# Fitting a nanobody to the strands and helix of a DUF984 protein

A tyrosine on one of the target's strands offered the starting nanobody two kinds of contact: a side chain to pack against and a hydrogen-bond partner for the binder's backbone. The target was a DUF984-containing protein from Alphaproteobacteria, possibly a single domain of it.

Target sequence: MSSEVFDHLPSFAFGDSPELADSLLELVLNGTKTATCGDLHSYEKDGEPLPQPGDQYVILDGKGQAACVIEMVTVDVRQFNEIDEVWAVLEGEGDLSLEFWQEGHREFFERNGVYAPDMKLVCEYFQLVKIFKRDQAKPKPN

Starting nanobody: QVQLQESGGGLVQAGGSLRLSCAASGSDLSKYPMGWYRQAPGKQREFVAISALQSTNYAGSVKGRFTISRDNAKNTVYLQMNSLEPEDTAVYYCNVYIGGVHYWGQGTQVTVSA

Co-folded model of the target and the binder:
Amino acid sequence: MSSEVFDHLPSFAFGDSPELADSLLELVLNGTKTATCGDLHSYEKDGEPLPQPGDQYVILDGKGQAACVIEMVTVDVRQFNEIDEVWAVLEGEGDLSLEFWQEGHREFFERNGVYAPDMKLVCEYFQLVKIFKRDQAKPKPN
Amino acid sequence: QVQLQESGGGLVQAGGSLRLSCAASGSDLSKYPMGWYRQAPGKQREFVAISALQSTNYAGSVKGRFTISRDNAKNTVYLQMNSLEPEDTAVYYCNVYIGGVHYWGQGTQVTVSA
Repeated sequence: MSSEVFDHLPSFAFGDSPELADSLLELVLNGTKTATCGDLHSYEKDGEPLPQPGDQYVILDGKGQAACVIEMVTVDVRQFNEIDEVWAVLEGEGDLSLEFWQEGHREFFERNGVYAPDMKLVCEYFQLVKIFKRDQAKPKPN
Repeated sequence: QVQLQESGGGLVQAGGSLRLSCAASGSDLSKYPMGWYRQAPGKQREFVAISALQSTNYAGSVKGRFTISRDNAKNTVYLQMNSLEPEDTAVYYCNVYIGGVHYWGQGTQVTVSA
């Protein structure tokens, strides 16, 4: 119902724009997306510890509103060029192919200034724990 | 050590059905992704279906015809394949993914005749 039980958790939105955040969130909410990855260097630059199994996060929609809670099941570090077909399926984008994953993520990391074929990624496989109602005055599809 | 054994493959006429099973041995795998991939001769292995906790996903070519399910008490994942087409002919492989490591079964042959 309410997000107040989870107010202490760290939060983030997927992607680098409100539109991408909403589209990736929808994939999580409909069960298609169960994994994400990020640039290891960004964790190091910000002094942020890597997620560990059992850590929970609030996922924000493109408006910054709390939408759901996820929990990390496994976390590992791999190079971009070591991502494989199973991982691409878990991330849940497009036609689920490795080729789609590679092109989309190369473009993403390029526009964010960090792409290299051997860049290290923090690979996070997670489960959906809770879905919030974001507007109690109006029903919304999940 | 995780070991996977597929069964249930065989020869079936187009329009028919088969149910594949994948028995896993080892620890509790209920929280890890398990799924099915297939490989036709001379082609790359391709995704078919995956079950990740309470989430499922399917390749577009099989959506609506194939259903993945799990029996966690038996450490087993199933693939119900309905309305089979000759293009479904392949070796079907079971997979589990644990912390960056893929475990594959040896595969079971499915042959769909016209």

All structures and binding effects described here were predicted by computation, and none was measured. Residues are numbered sequentially along each chain, without an antibody numbering scheme.

That tyrosine, target Y125, met the binder's CDR1 and CDR2 loops. Nearby, a target helix bearing E85, V86, V89 and L90 lay against the framework and loops. Each variant was compared with the template, meaning the best design up to that point.

## 1. S55D

Binder S55, in CDR2, rested against target G31. Replacing it with aspartate left predicted affinity essentially unchanged. The new side chain touched target L96 instead, apparently an even exchange, and the starting design remained the template.

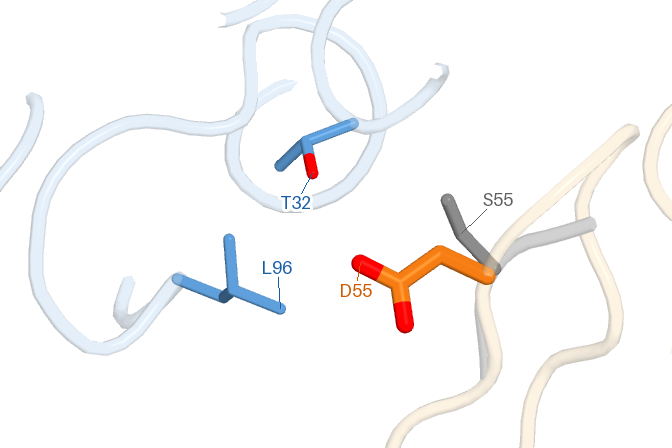
S55D near target T32 and L96, with the old binder laid onto the new pose, the old side chain gray, the new one orange and target residues blue. Here and below, any dashes link polar atoms that lie close in one sampled model; a bond that most other predictions lack is treated as absent in the text.

## 2. Y58L

Y58, also in the binder's CDR2, only grazed target L96. The calculation was indifferent to leucine here, so tyrosine stayed. L58 made no lasting contact with the target, which suggests that the ring had contributed little.

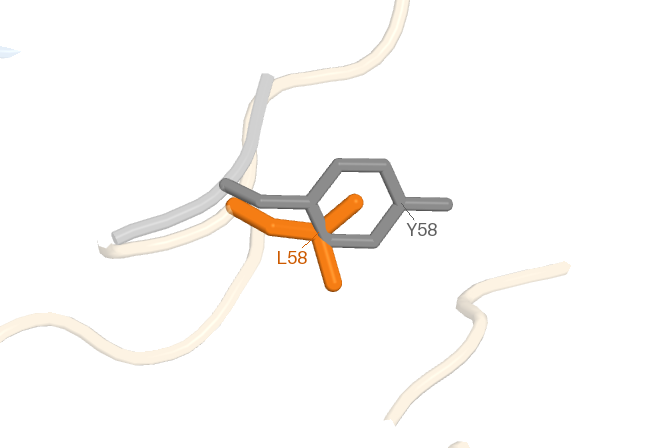
Y58L, with no target residue close enough to be drawn.

## 3. Y97D

In CDR3, binder Y97 hydrogen-bonded to target D76 and R78 and packed against target V86, W87 and L90. Aspartate was strongly favored by the calculation, and Y97D entered the template.

D97 kept only the contact with target V86, so the contacts do not explain the gain. Perhaps the bulky ring had hindered the fit elsewhere, or a negative charge suited the neighborhood of target R78. A residue with many contacts can still be worth replacing.

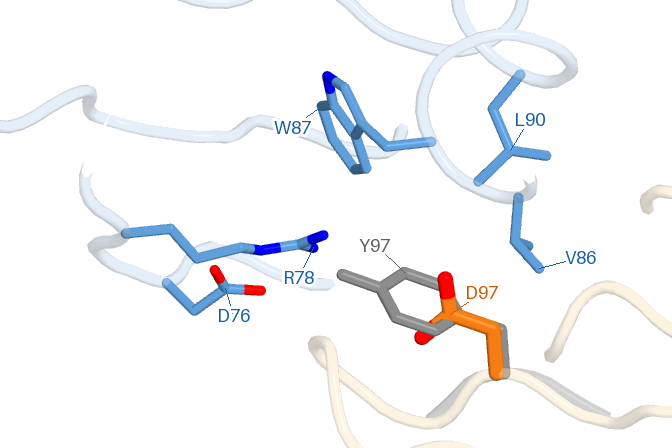
Y97D among target D76, R78, V86, W87 and L90.

## 4. A52T

The small binder residue A52, in CDR2, lay against target Y125. Threonine was expected to reduce affinity and was not kept. T52 packed on target T34, and binder L53 gained a backbone hydrogen bond to target Y125, but binder N57 lost its hydrogen bond to target T32 and its contact with target L96. The branched side chain may have shifted the loop at a net cost in this template.

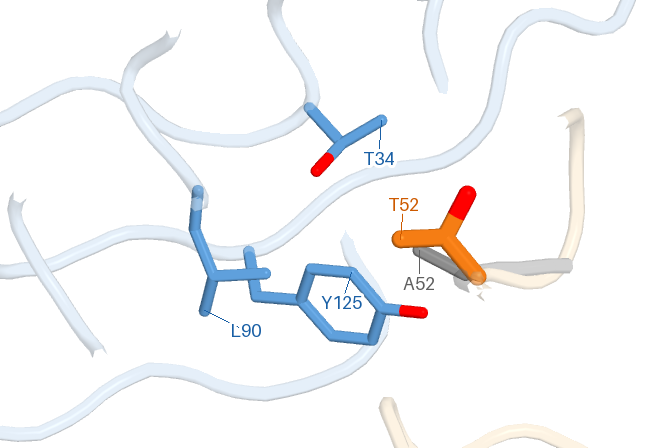
A52T beside target T34, L90 and Y125.

## 5. L53I

The next binder residue, L53, touched target Q127. The calculation disfavored its isomer, isoleucine, and the template stood.

I53 reached target T34, Y125 and Q127, with a backbone hydrogen bond to that tyrosine, while binder I50 gained contact with target V86. However, the salt bridge from binder R45 to target E85 disappeared, as did the packing of binder A52 on target Y125 and the hydrogen bond from binder S55 to target G31. These losses plausibly outweighed the local gains.

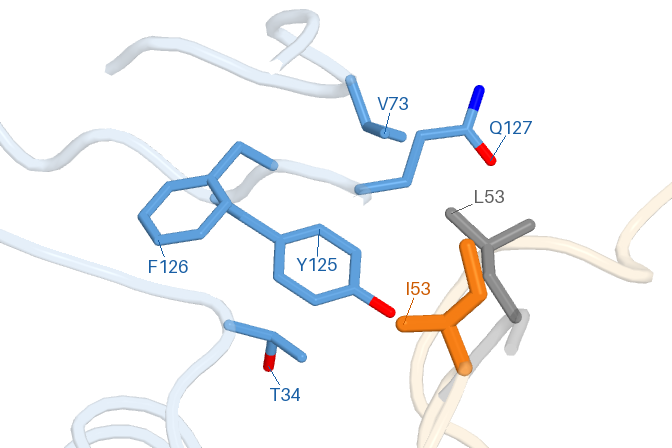
L53I with target T34, V73, Y125, F126 and Q127.

## 6. P33R

Binder P33, in CDR1, nestled against target L90 and Y125, bridging helix and strand. Arginine was expected to reduce affinity sharply, and proline was retained. The variant could not be placed reliably on the target, so its contacts are unknown. A long, charged side chain probably fitted poorly where a compact ring had met a largely nonpolar surface, and proline may also have shaped the loop.

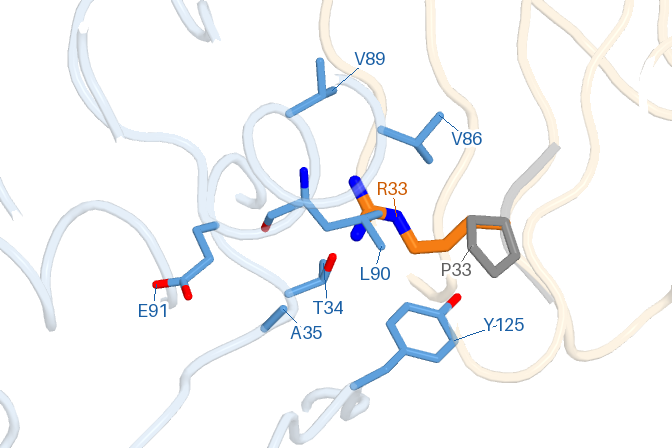
P33R, with the variant laid onto the earlier design's pose, near target residues including V86, V89, L90 and Y125.

## 7. N57K

In CDR2, binder N57 hydrogen-bonded to the backbone of target T32 and packed against that residue and target L96. Lysine was disfavored by the calculation and set aside.

K57 preserved those interactions and added packing and a hydrogen bond at target V89, while binder S55 lost its packing on target G31. The contacts give no clear reason for the decline. One possibility is the cost of drawing a flexible, charged side chain out of water without an acidic partner.

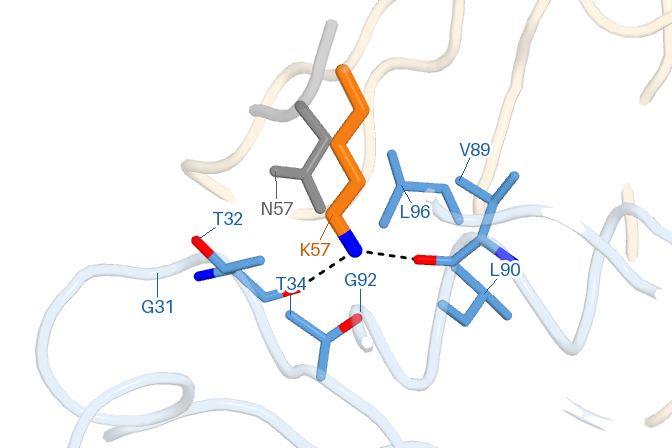
N57K near target residues including G31, T32, V89 and L96.

## 8. T56I/D97N

Binder T56, in CDR2, brushed target G31, and binder D97, in CDR3, lay on target V86. Together, the substitutions were heavily disfavored by the calculation, and neither was adopted.

No trustworthy model of the complex emerged. Asparagine is about the size of aspartate but uncharged, so the result would fit a role for charge at position 97. T56I was never tested alone, however, and could also have been responsible.

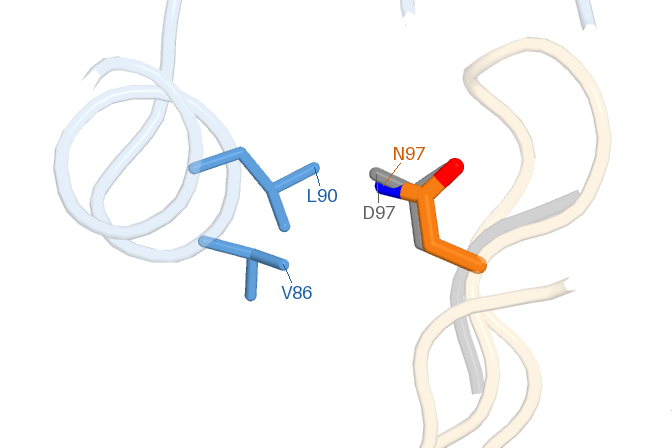
D97N beside target V86 and L90.

## 9. H102N

H102, in the binder's CDR3, hydrogen-bonded to target D84 and packed against both it and target V86. Asparagine was expected to enhance affinity, and the template became Y97D/H102N.

N102 kept the hydrogen bond and the contact with target V86, although binder N57 lost its hydrogen bond to target T32 and its packing on target L96. The smaller amide may have satisfied the target's aspartate with less crowding than the ring.

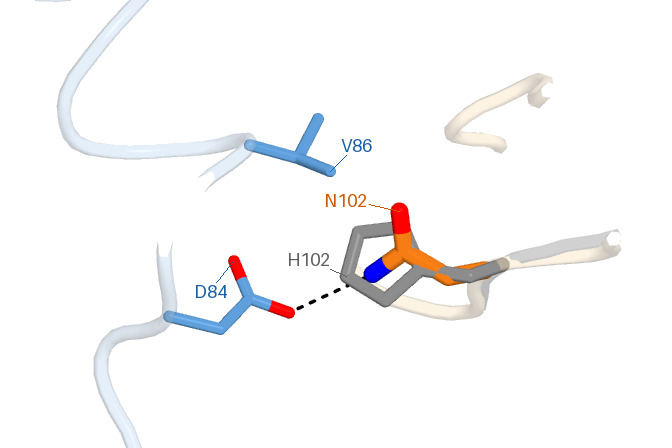
H102N facing target D84 and V86.

## 10. S55K

In this template, binder S55 touched target G31 and hydrogen-bonded to its backbone. The calculation disfavored lysine, so serine remained.

K55 bonded instead to the backbones of target T32 and V89. Elsewhere, binder A52 left target Y125, binder N102 left target V86, and binder Q54 lost its hydrogen bond to target L128. Accommodating the long cation seems to have disturbed a wider stretch of the interface.

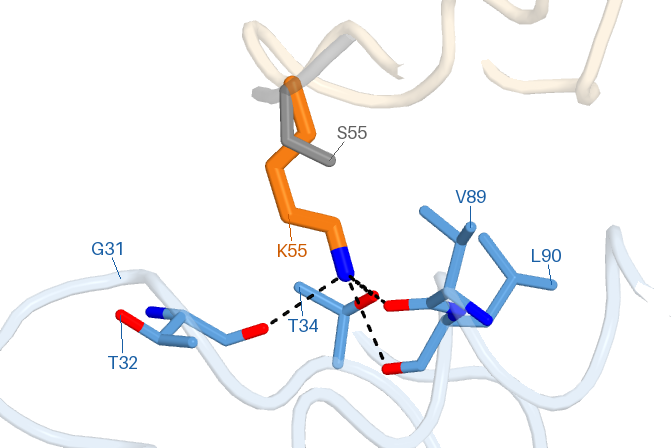
S55K, with the old binder laid onto the new pose, near target G31, T32, T34, V89 and L90.

## 11. K31I

Binder K31, in CDR1, leaned on target V73 and made a backbone hydrogen bond to target Y125. Isoleucine made no appreciable difference to expected affinity and was not carried forward. Both interactions survived, probably because a backbone bond needs no particular side chain and isoleucine can stand in for lysine's hydrocarbon stem.

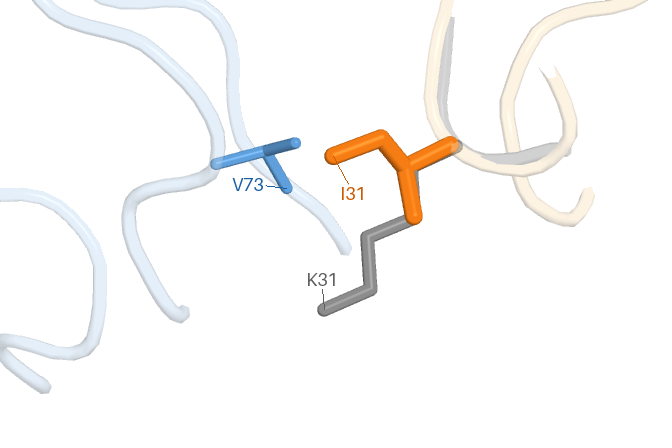
K31I next to target V73.

## 12. G100L

G100, in the binder's CDR3, made only glancing contact with target D76 and R78. Leucine was expected to reduce affinity, leaving the template as it was.

L100 packed on both residues. Target R78 also gained a salt bridge with binder D97 and a hydrogen bond with the backbone of binder G99, while binder Q54 reached target Q127. These gains do not explain the outcome. The loop may have depended on a conformation that glycine adopts more easily.

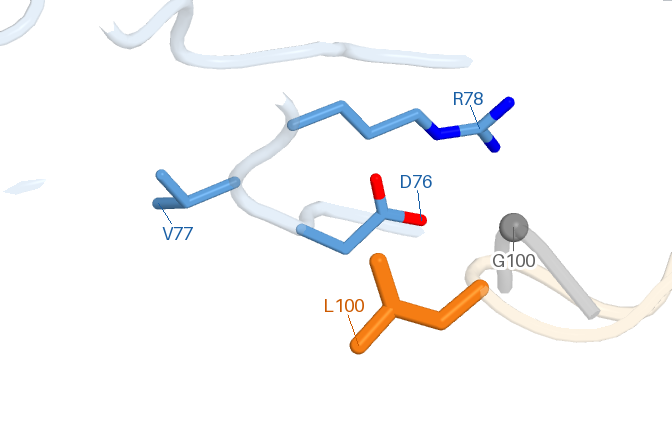
G100L beside target D76, V77 and R78.

## 13. A52T/L53I

Binder A52 rested on target Y125. Its neighbor L53 by now touched target V73 and Q127 and made a backbone hydrogen bond to the same tyrosine. The pair of substitutions was favored by the calculation, and both joined the template.

T52 only skimmed target T34, L90 and Y125, while I53 kept leucine's interactions and added packing on the tyrosine. Binder Q54 gained contacts with target T34 and L128, although binder I50 and S55 lost packing on target L90 and G31, respectively.

Each substitution had been disfavored alone, so the adjacent branched residues may have settled the loop cooperatively. The template had also acquired H102N since those tests, which could have contributed.

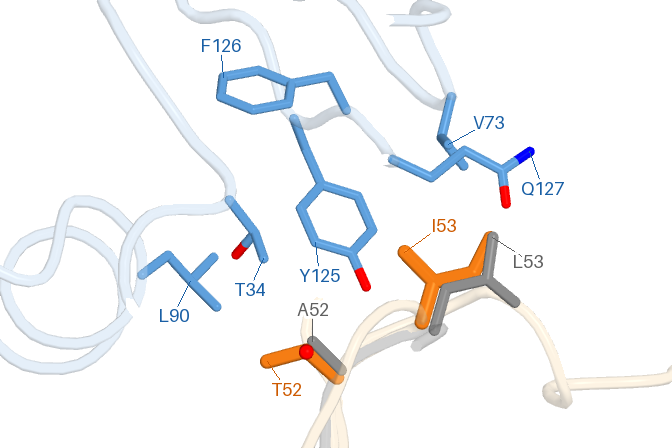
A52T/L53I with target T34, V73, L90, Y125, F126 and Q127.

## 14. T52A/N57Q

Both binder residues were lightly engaged, T52 with target T34, L90 and Y125, and N57 with target T32 and L96. This combination was expected to reduce affinity and was dropped.

A52 made the same faint contacts, while Q57 packed on target T32 and hydrogen-bonded to the backbone of target G31. Binder I53 lost target V73, and binder Q54 lost target T34. This fits the idea that I53 needed threonine beside it, but the effect of N57Q cannot be separated out.

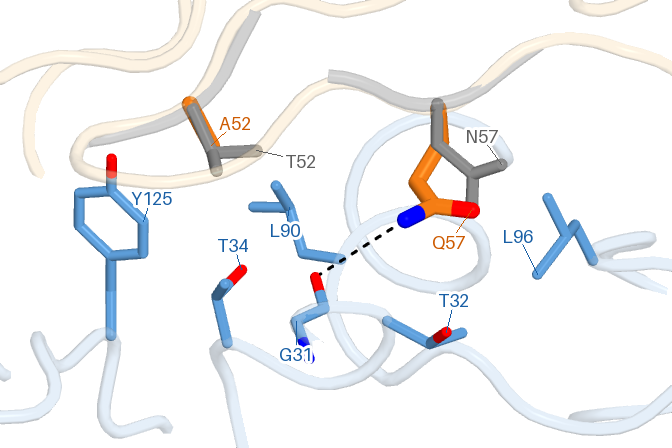
T52A/N57Q near target G31, T32, T34, L90, L96 and Y125.

## 15. Y32I/N102R

Binder Y32, in CDR1, lay against target T74, while binder N102 hydrogen-bonded to target D84. The calculation strongly disfavored the double substitution, and the template was kept.

I32 merely brushed target Y125, and binder K31 lost its contact with target V73. R102 formed a salt bridge with target D84 and touched target V86, but brought its positive charge close to target R78. Repulsion, lost CDR1 packing or both could account for the result.

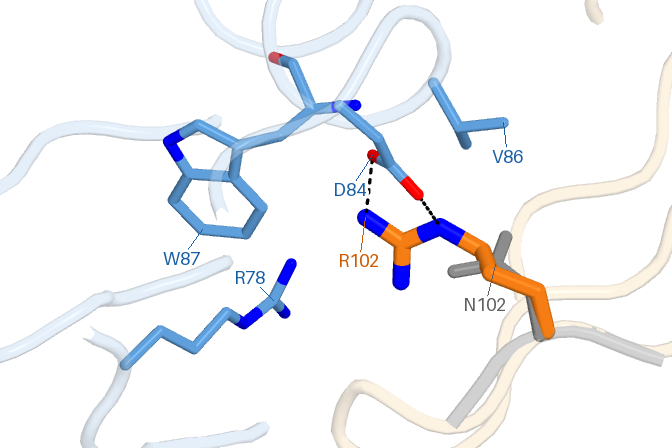
N102R among target R78, D84, V86 and W87.

## 16. S55F

Binder S55 still hydrogen-bonded to the backbone of target G31. With phenylalanine, predicted affinity stayed about level, so serine was retained.

The ring packed on target G31 and L128. Binder I50 gained contact with target L90, and binder T52 with target T34 and Y125, whereas binder I53 and Q54 lost target V73 and T34, respectively. Gains and losses apparently balanced.

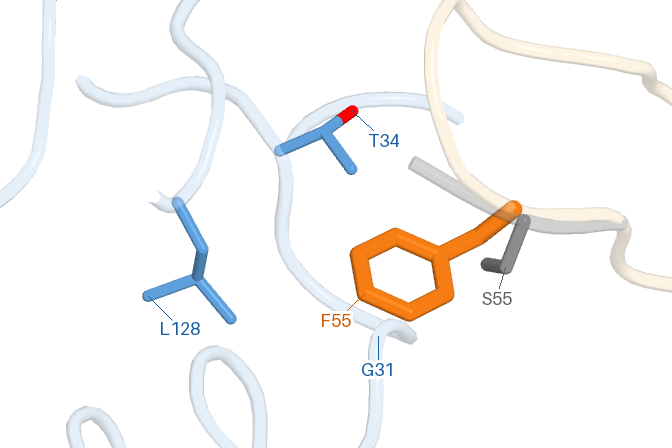
S55F beside target G31, T34 and L128.

## The resulting design and what the target wants

The best design was variant 13, which carried A52T/L53I/Y97D/H102N and was strongly favored by the calculation over the starting nanobody. Its interface was modelled with confidence.

Final nanobody: QVQLQESGGGLVQAGGSLRLSCAASGSDLSKYPMGWYRQAPGKQREFVAISTIQSTNYAGSVKGRFTISRDNAKNTVYLQMNSLEPEDTAVYYCNVDIGGVNYWGQGTQVTVSA

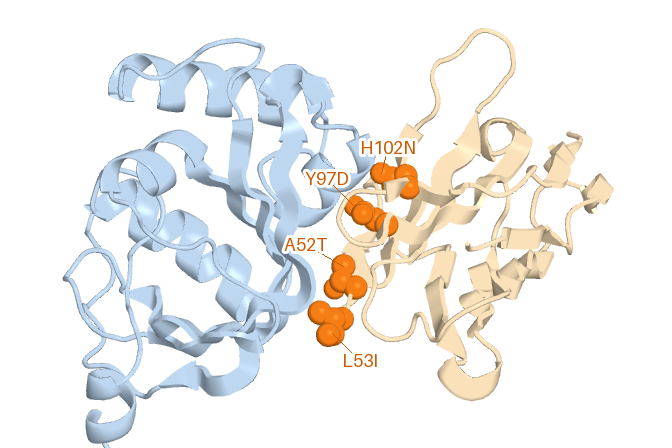
The final complex, with the target pale blue, the binder pale orange and the side chains that differ from the start shown as orange spheres.

On the target's strands, the predictions favor compact packing around Y125, supported by backbone hydrogen bonds from binder positions 31 and 53. They favor proline at 33, and threonine at 52 paired with isoleucine at 53. Binder Y32 and Q54 extended this patch to target T74, T34 and L128, and position 31 accepted either lysine or isoleucine.

Along the target's helix, the predictions favor small polar residues in CDR3: aspartate at 97, which gave the largest gain, and asparagine at 102 to hydrogen-bond with target D84. Binder Y37, F47, I50 and W104 covered target V86 and V89, and binder R45 paired with target E85, although none of these positions was varied.

Binder positions 55 and 58 were more tolerant. The predictions argue against long cations at 33, 55 and 57, and possibly at 102, and they prefer glycine to leucine at 100. Above all, they favor side chains that suit the whole interface, since extra contacts at one position often came with losses at another.